The binder, an antibody Fv, covered an arginine-rich surface of helices and connecting loops on an HTH domain protein from Bacillaceae.

Target sequence: MMRTKMRQQREKLNLSQQKVADTAGLTRVNYSSIERGRTEPNIEQMIAIAKALKVTPDVNFFEDFCDVSYQNPEEVI

Starting binder: VH: EVQLVQSGAEVKKPGASVKVSCKASGYTFTTFVMHWVRQAPGQGLEWIGYINPKTGRATYRRKFQGRVTMTADTSTSTVYMELSSLRSEDTAVYYCARFSDNPYVSGIAYWGQGTLVTVSS VL: DVQVTQSPSSLSASVGDRVTITCRSSQSLREGDEYDALSWYLHKPGKAPQLLIYEATNRLSGVPDRFSGSGSGTDFTLTISSLQPEDFATYYCQQDYSTPFTFGQGTKVEIK

Co-folded model of the target and the binder:
Amino acid sequence: MMRTKMRQQREKLNLSQQKVADTAGLTRVNYSSIERGRTEPNIEQMIAIAKALKVTPDVNFFEDFCDVSYQNPEEVI
Amino acid sequence: EVQLVQSGAEVKKPGASVKVSCKASGYTFTTFVMHWVRQAPGQGLEWIGYINPKTGRATYRRKFQGRVTMTADTSTSTVYMELSSLRSEDTAVYYCARFSDNPYVSGIAYWGQGTLVTVSS
Amino acid sequence: DVQVTQSPSSLSASVGDRVTITCRSSQSLREGDEYDALSWYLHKPGKAPQLLIYEATNRLSGVPDRFSGSGSGTDFTLTISSLQPEDFATYYCQQDYSTPFTFGQGTKVEIK
């Protein structure tokens, strides 16, 4: 479950994961874990990452996507 | 201290279902996805899927799609994996597993003790 | 799906031997030219798997320095420089680049 909007924005800005992590005060591995949907960011991490990525902090920006078992989001949860 | 404690061994007939539980403690349950991995006798490790306990969303390996359901109960910090239409080849030890919480480490560091599921006529 | 294939399937070795295990991926595991999404695990019967190497080359703290990981892209290697009695086990590579997160078939290292 990757945070696709997060990854796309970083790539749009031509930034490495390490560069975003440095700006957000995270390790690169911690940032990678959040971007790849392995862990949930807390509020402080969400704000710092959004700032580093030049976006407004928003739960929709941090939503994740399932690769293989994607389901219609209007009817789940 | 992170602990993953699984339900006990199960013996099932072909065609039945099994529901294995994994109770997590020692961390904020909703912070990490939970993986399920199995090992059949004489075989290697096989990834089944994972669930995000915060959202309830799961991803399953295609061969299990339609037979596996993963759920999370945040009130008990417990993840469940249910496998239906059991076959003899589903005989395996089933593990729940979680990634390291070390901010410098990427990889599965915490494993449950395993649950043996035996499917026999 | 990304496949990872290990070689050899098994080997026999003596204490003190240098052991090399390879893992080949059906596609590149390289993420953003920064790291490779490949891990190595040790697994003994009756015990849970144990992480040894993450992101292809990084040894987990507490793992002895006789273990090393190398490679990038599609070809990866785990090396044990001087095999010890506790190292007889089955070793797995795993890719976590994309779902399904596949394991190699395993390499059983047996005492000669």

All structures and outcomes described here were computed, and none was verified by experiment. Binder residues carry H: or L: for the heavy or light chain, target residues have no prefix, and numbering runs sequentially along each chain. Each round was compared with the parent sequence, the best design up to that point.

Round 1 paired H:Ser106Tyr in CDR-H3 with L:Tyr35Asp in CDR-L1, giving what was predicted to be a far worse binder. The serine had hydrogen-bonded to Arg38, and L:Tyr35 had rested against Arg28. The mutant could not be placed reliably on the target, so its contacts were unknown, and neither mutation could be blamed individually.

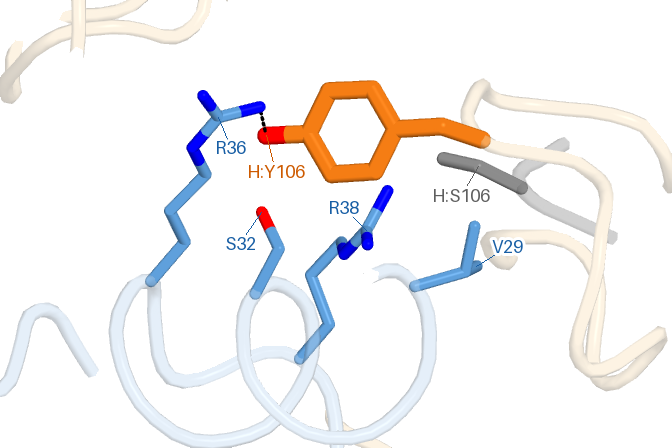
H:Ser106Tyr is shown near Val29, Ser32, Arg36 and Arg38, with the old side chain gray, the new one orange and target residues blue. Each close-up shows one of several predicted models, with close polar atoms joined by dashes; only those that persist from model to model count as bonds in the text.

In round 2, H:Ser106Phe alone appeared to compromise predicted binding severely. Phenylalanine had no hydroxyl to offer Arg38, and no dependable complex emerged. The lost hydrogen bond, the bulk of the ring, or both may have been responsible.

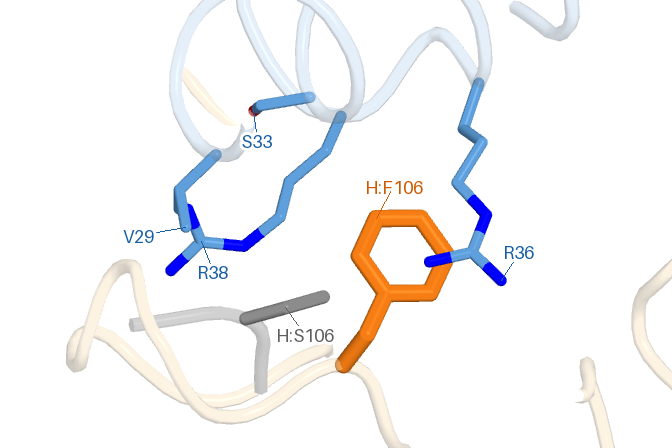
H:Ser106Phe is shown with Val29, Ser33, Arg36 and Arg38.

Round 3 combined H:Phe99His in CDR-H3 with L:Glu55Gly in CDR-L2; computed binding was greatly diminished. The phenylalanine had lain against Arg38, while the glutamate had formed a salt bridge with Arg28. The new arrangement was uncertain, but a more polar ring and a missing charge could each have loosened the hold on an arginine.

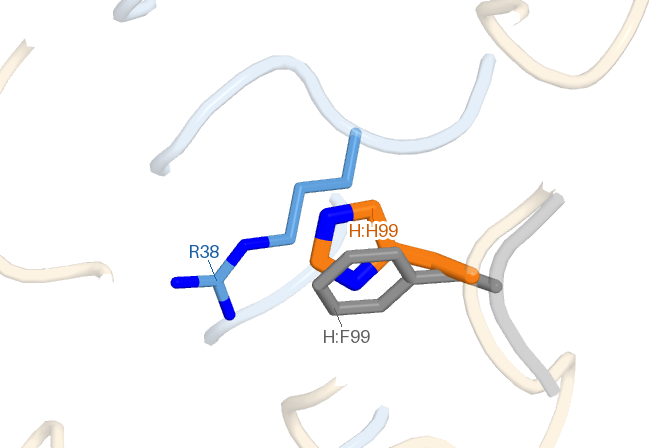
H:Phe99His, overlaid on the parent's pose, is shown beside Arg38.

Carrying L:Tyr35Leu and L:Glu55Val, the round 4 binder was predicted to be badly impaired relative to the parent sequence. Aliphatic side chains replaced both the ring and the carboxylate that had met Arg28, and no convincing binding mode was found. Such groups are generally poor partners for arginine's charged tip, which may explain the loss.

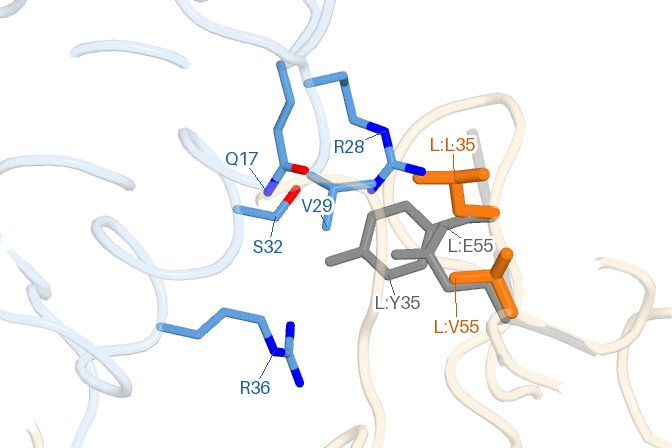
L:Tyr35Leu and L:Glu55Val, overlaid on the parent's pose, are shown with Gln17, Arg28, Val29, Ser32 and Arg36.

Round 5 tested L:Tyr35His alone, and the model rated it a much poorer binder. Whether histidine kept the contact with Arg28 could not be established. It is aromatic too, but its smaller, more polar ring was apparently no substitute for tyrosine's.

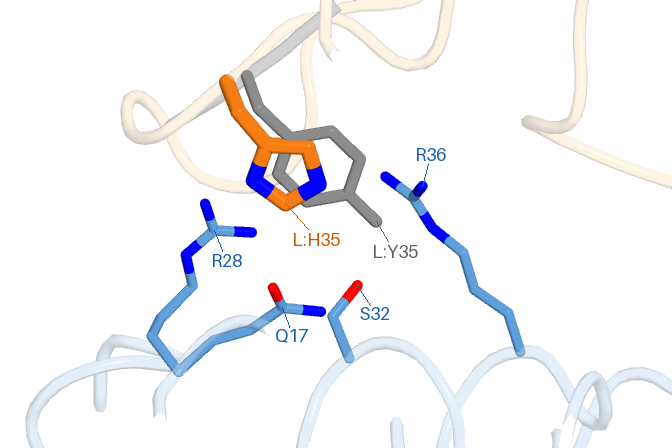
L:Tyr35His is shown with Gln17, Arg28, Ser32 and Arg36.

In round 6, H:Phe99Tyr with H:Ser106Leu appeared to weaken modelled binding sharply. Both original residues had touched Arg38, and the mutant had no well-defined position on the target. Although the two effects could not be separated, every larger, hydrophobic replacement for H:Ser106 had accompanied a large loss, suggesting a tight, polar site.

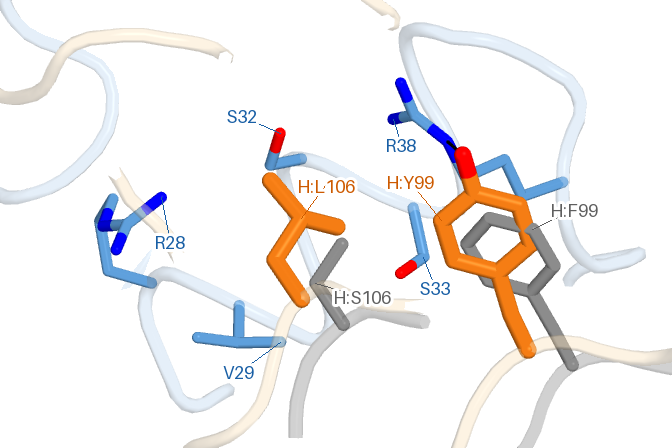
H:Ser106Leu and H:Phe99Tyr are shown with Arg28, Val29, Ser32, Ser33 and Arg38.

Round 7 introduced L:Tyr35Lys; predicted binding fell steeply. There was no trustworthy structure to inspect, but lysine would have removed the ring and brought a positive charge near Arg28. Together with the aspartate, leucine and histidine variants, this suggested a need for tyrosine's broad aromatic face. The starting design remained the parent sequence.

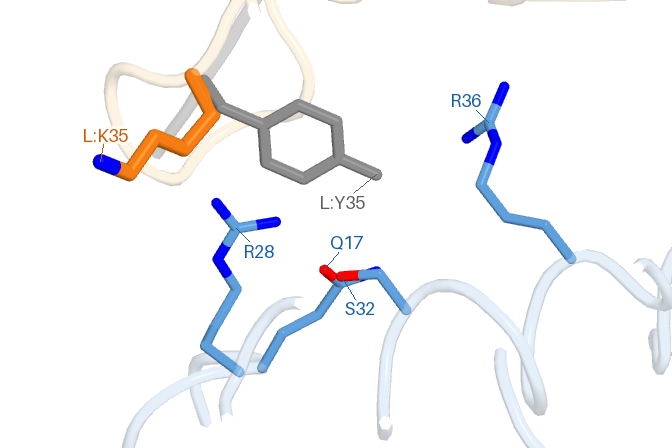
L:Tyr35Lys, overlaid on the parent's pose, is shown with Gln17, Arg28, Ser32 and Arg36.

With H:Pro103Asp in CDR-H3, the round 8 binder improved in predicted binding and became the parent sequence. Aspartate kept the backbone hydrogen bond to Thr27 but gave up proline's packing against it. Elsewhere, H:Asp101 gained a hydrogen bond and packing with Ser33, and H:Arg57 settled against Met1, while L:Asp96 lost its salt bridge to Arg38. Removing the rigid proline may have let the loop adjust, and the added negative charge may have suited this basic surface.

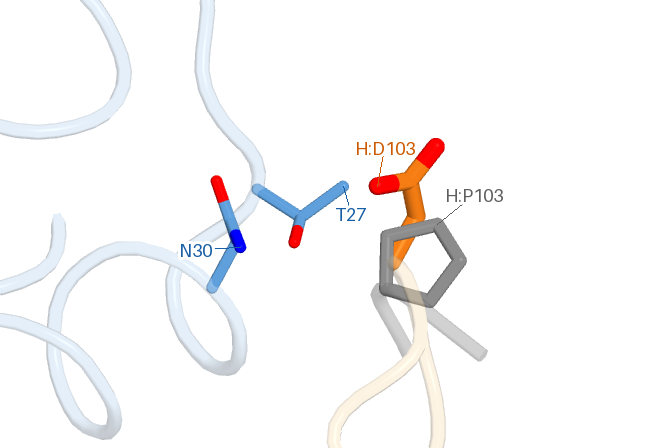
H:Pro103Asp is shown with Thr27 and Asn30.

Round 9 made H:Asp103Leu at the same position, yielding a far worse binder by prediction. The aspartate had bonded to Thr27 through its backbone, which leucine could also supply, so that contact did not explain the result. The mutant's placement was unresolved; perhaps a large hydrophobic side chain fitted these polar surroundings less well than aspartate or compact proline.

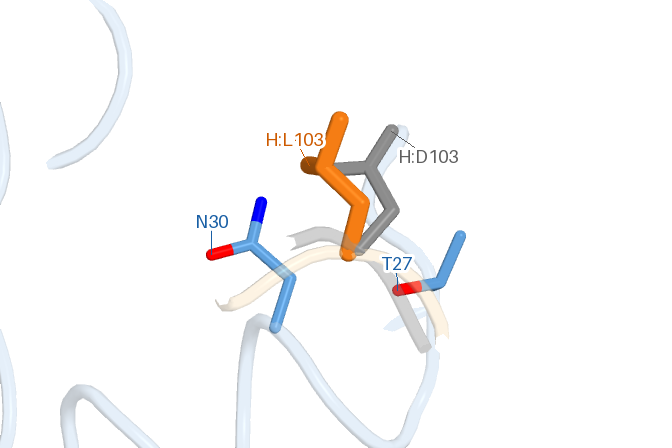
H:Asp103Leu is shown with Thr27 and Asn30.

In round 10, L:Glu34Asp in CDR-L1 appeared to boost computed binding and was carried forward. Like the glutamate, aspartate lay against Ser16 and Gln17 and hydrogen-bonded to the backbone of Gln17 and Gln18, but it also touched Arg28. Nearby, L:Glu31 gained packing with Gln17, though it also sat close to the like-charged Glu11. Shortening the side chain by one methylene plausibly drew the loop closer while preserving its charge.

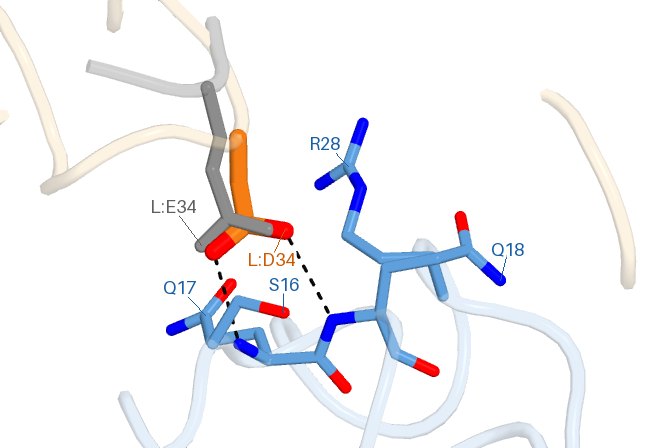
L:Glu34Asp is shown with Ser16, Gln17, Gln18 and Arg28.

Round 11 applied the same exchange in CDR-L2, L:Glu55Asp; expected binding was greatly diminished. Glutamate had formed a salt bridge with Arg28, whereas the mutant gave no credible complex. The shorter acid probably could not reach as well, illustrating how a conservative mutation depends on the distance to be spanned.

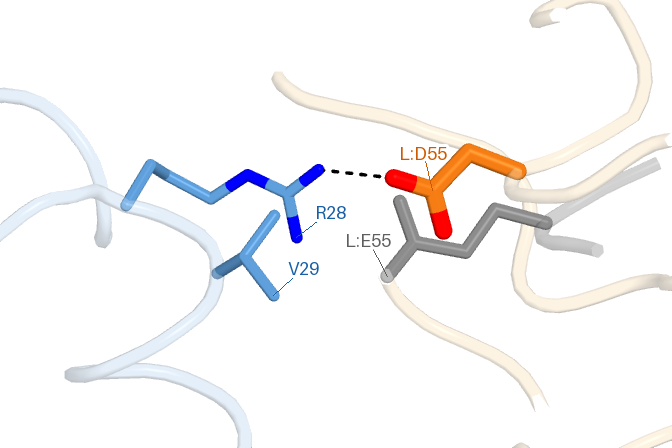
L:Glu55Asp is shown with Arg28 and Val29.

Carrying L:Thr99Glu and L:Phe101Tyr in CDR-L3, the round 12 design was predicted to bind better than the parent sequence and replaced it. The threonine had hydrogen-bonded to Asp67; glutamate bonded to the backbone of Met1 instead. The phenylalanine had made no lasting target contact, and tyrosine only grazed Arg38. Meanwhile, L:Asp96 recovered its salt bridge with Arg38 and a backbone hydrogen bond to Arg36. The benefit may therefore have been partly indirect, and it could not be assigned to either mutation.

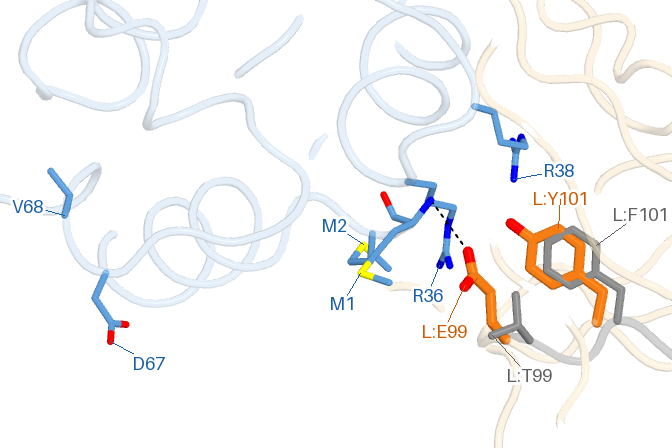
L:Thr99Glu and L:Phe101Tyr are shown with Met1, Met2, Arg36, Arg38, Asp67 and Val68.

Round 13 joined H:Asp101Asn to the reversion L:Asp34Glu, and the result was modelled as a worse binder. H:Asp101 had engaged Ser33 and formed a salt bridge with Arg38, but neutral asparagine held no consistent contact. The light chain also lost the packing with Arg28 and Gln17 acquired in round 10. That earlier round implicated the reversion, although the missing heavy-chain charge could have contributed.

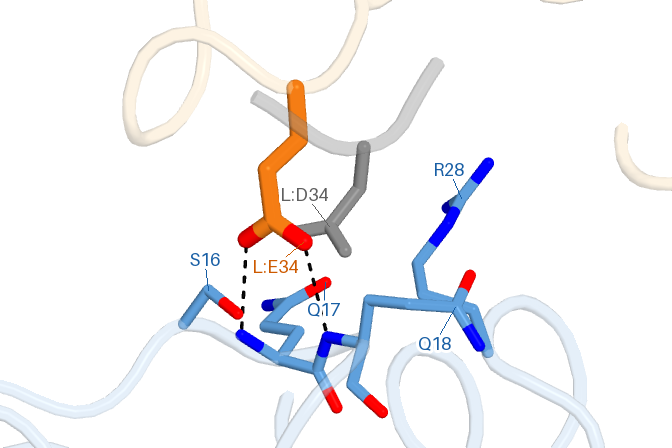
L:Asp34Glu is shown with Ser16, Gln17, Gln18 and Arg28.

In round 14, H:Phe32His in CDR-H1 appeared roughly neutral for predicted binding. Histidine leaned on Thr39 as phenylalanine had, suggesting that either ring sufficed there, though H:Asp101 lost its hydrogen bond to Ser33. The mutation was not kept.

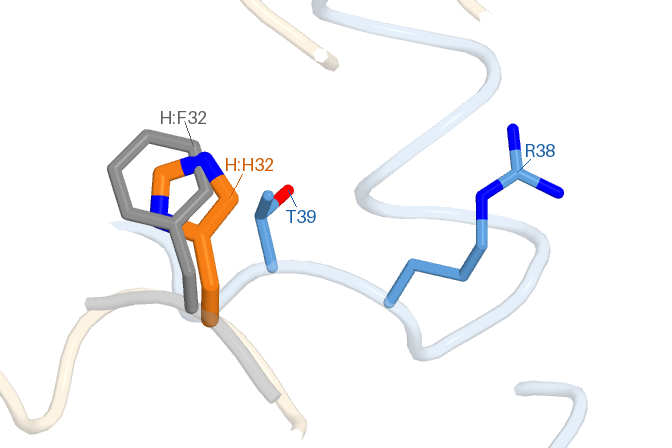
H:Phe32His is shown with Arg38 and Thr39.

Round 15 combined H:Phe99Leu with L:Tyr97Leu; computed binding was essentially preserved. H:Leu99 still packed against Arg38, so an aromatic ring seemed dispensable there. In CDR-L3, L:Leu97 kept the hydrogen bond to Arg36, which came from the binder's backbone. H:Arg57 gained contact with Met1, while H:Asp101 let go of both Ser33 and Arg38. The parent sequence was retained.

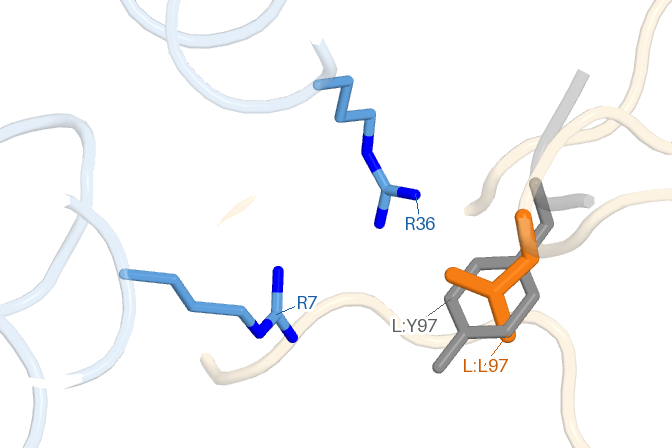
L:Tyr97Leu is shown with Arg7 and Arg36.

The best design was thus that of round 12, carrying H:Pro103Asp, L:Glu34Asp, L:Thr99Glu and L:Phe101Tyr. It was predicted to bind far better than the starting design, with a confidently modelled interface.

Final binder: VH: EVQLVQSGAEVKKPGASVKVSCKASGYTFTTFVMHWVRQAPGQGLEWIGYINPKTGRATYRRKFQGRVTMTADTSTSTVYMELSSLRSEDTAVYYCARFSDNDYVSGIAYWGQGTLVTVSS VL: DVQVTQSPSSLSASVGDRVTITCRSSQSLREGDDYDALSWYLHKPGKAPQLLIYEATNRLSGVPDRFSGSGSGTDFTLTISSLQPEDFATYYCQQDYSEPYTFGQGTKVEIK

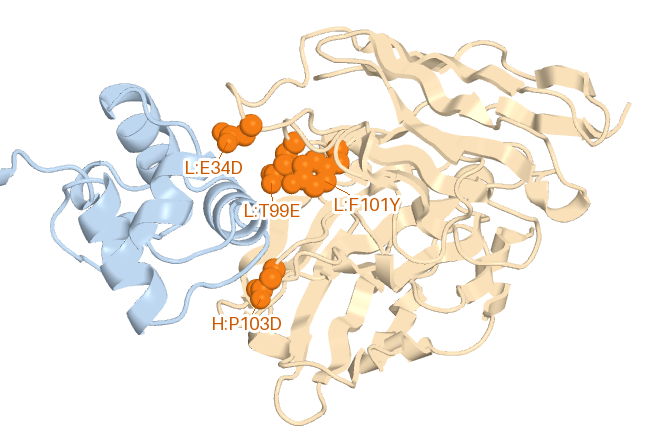
The whole final complex is shown with the target pale blue, the binder pale orange and side chains that differ from the start as orange spheres.

Overall, the predictions favored a binder that met the target's arginines with well-placed acids and close packing. Arg28 called for tyrosine at L:35 and the full reach of glutamate at L:55. Arg38 was best served by a small, polar serine at H:106 and a nonpolar side chain at H:99, with salt bridges from L:Asp96 and H:Asp101, although neither bridge seemed indispensable. L:Glu31 paired with Arg7, Arg10 and Arg36, while H:Thr31, H:Phe32, H:Val33, H:Asn52 and H:Lys54 held the loop from Arg38 to Glu40.

The modelled gains came from aspartate at H:103 and L:34, and from L:Glu99 together with L:Tyr101. The predictions argued against bulky hydrophobic residues at H:106, leucine at H:103, any of the tested replacements for L:Tyr35, and shortening or removing the acid at L:55.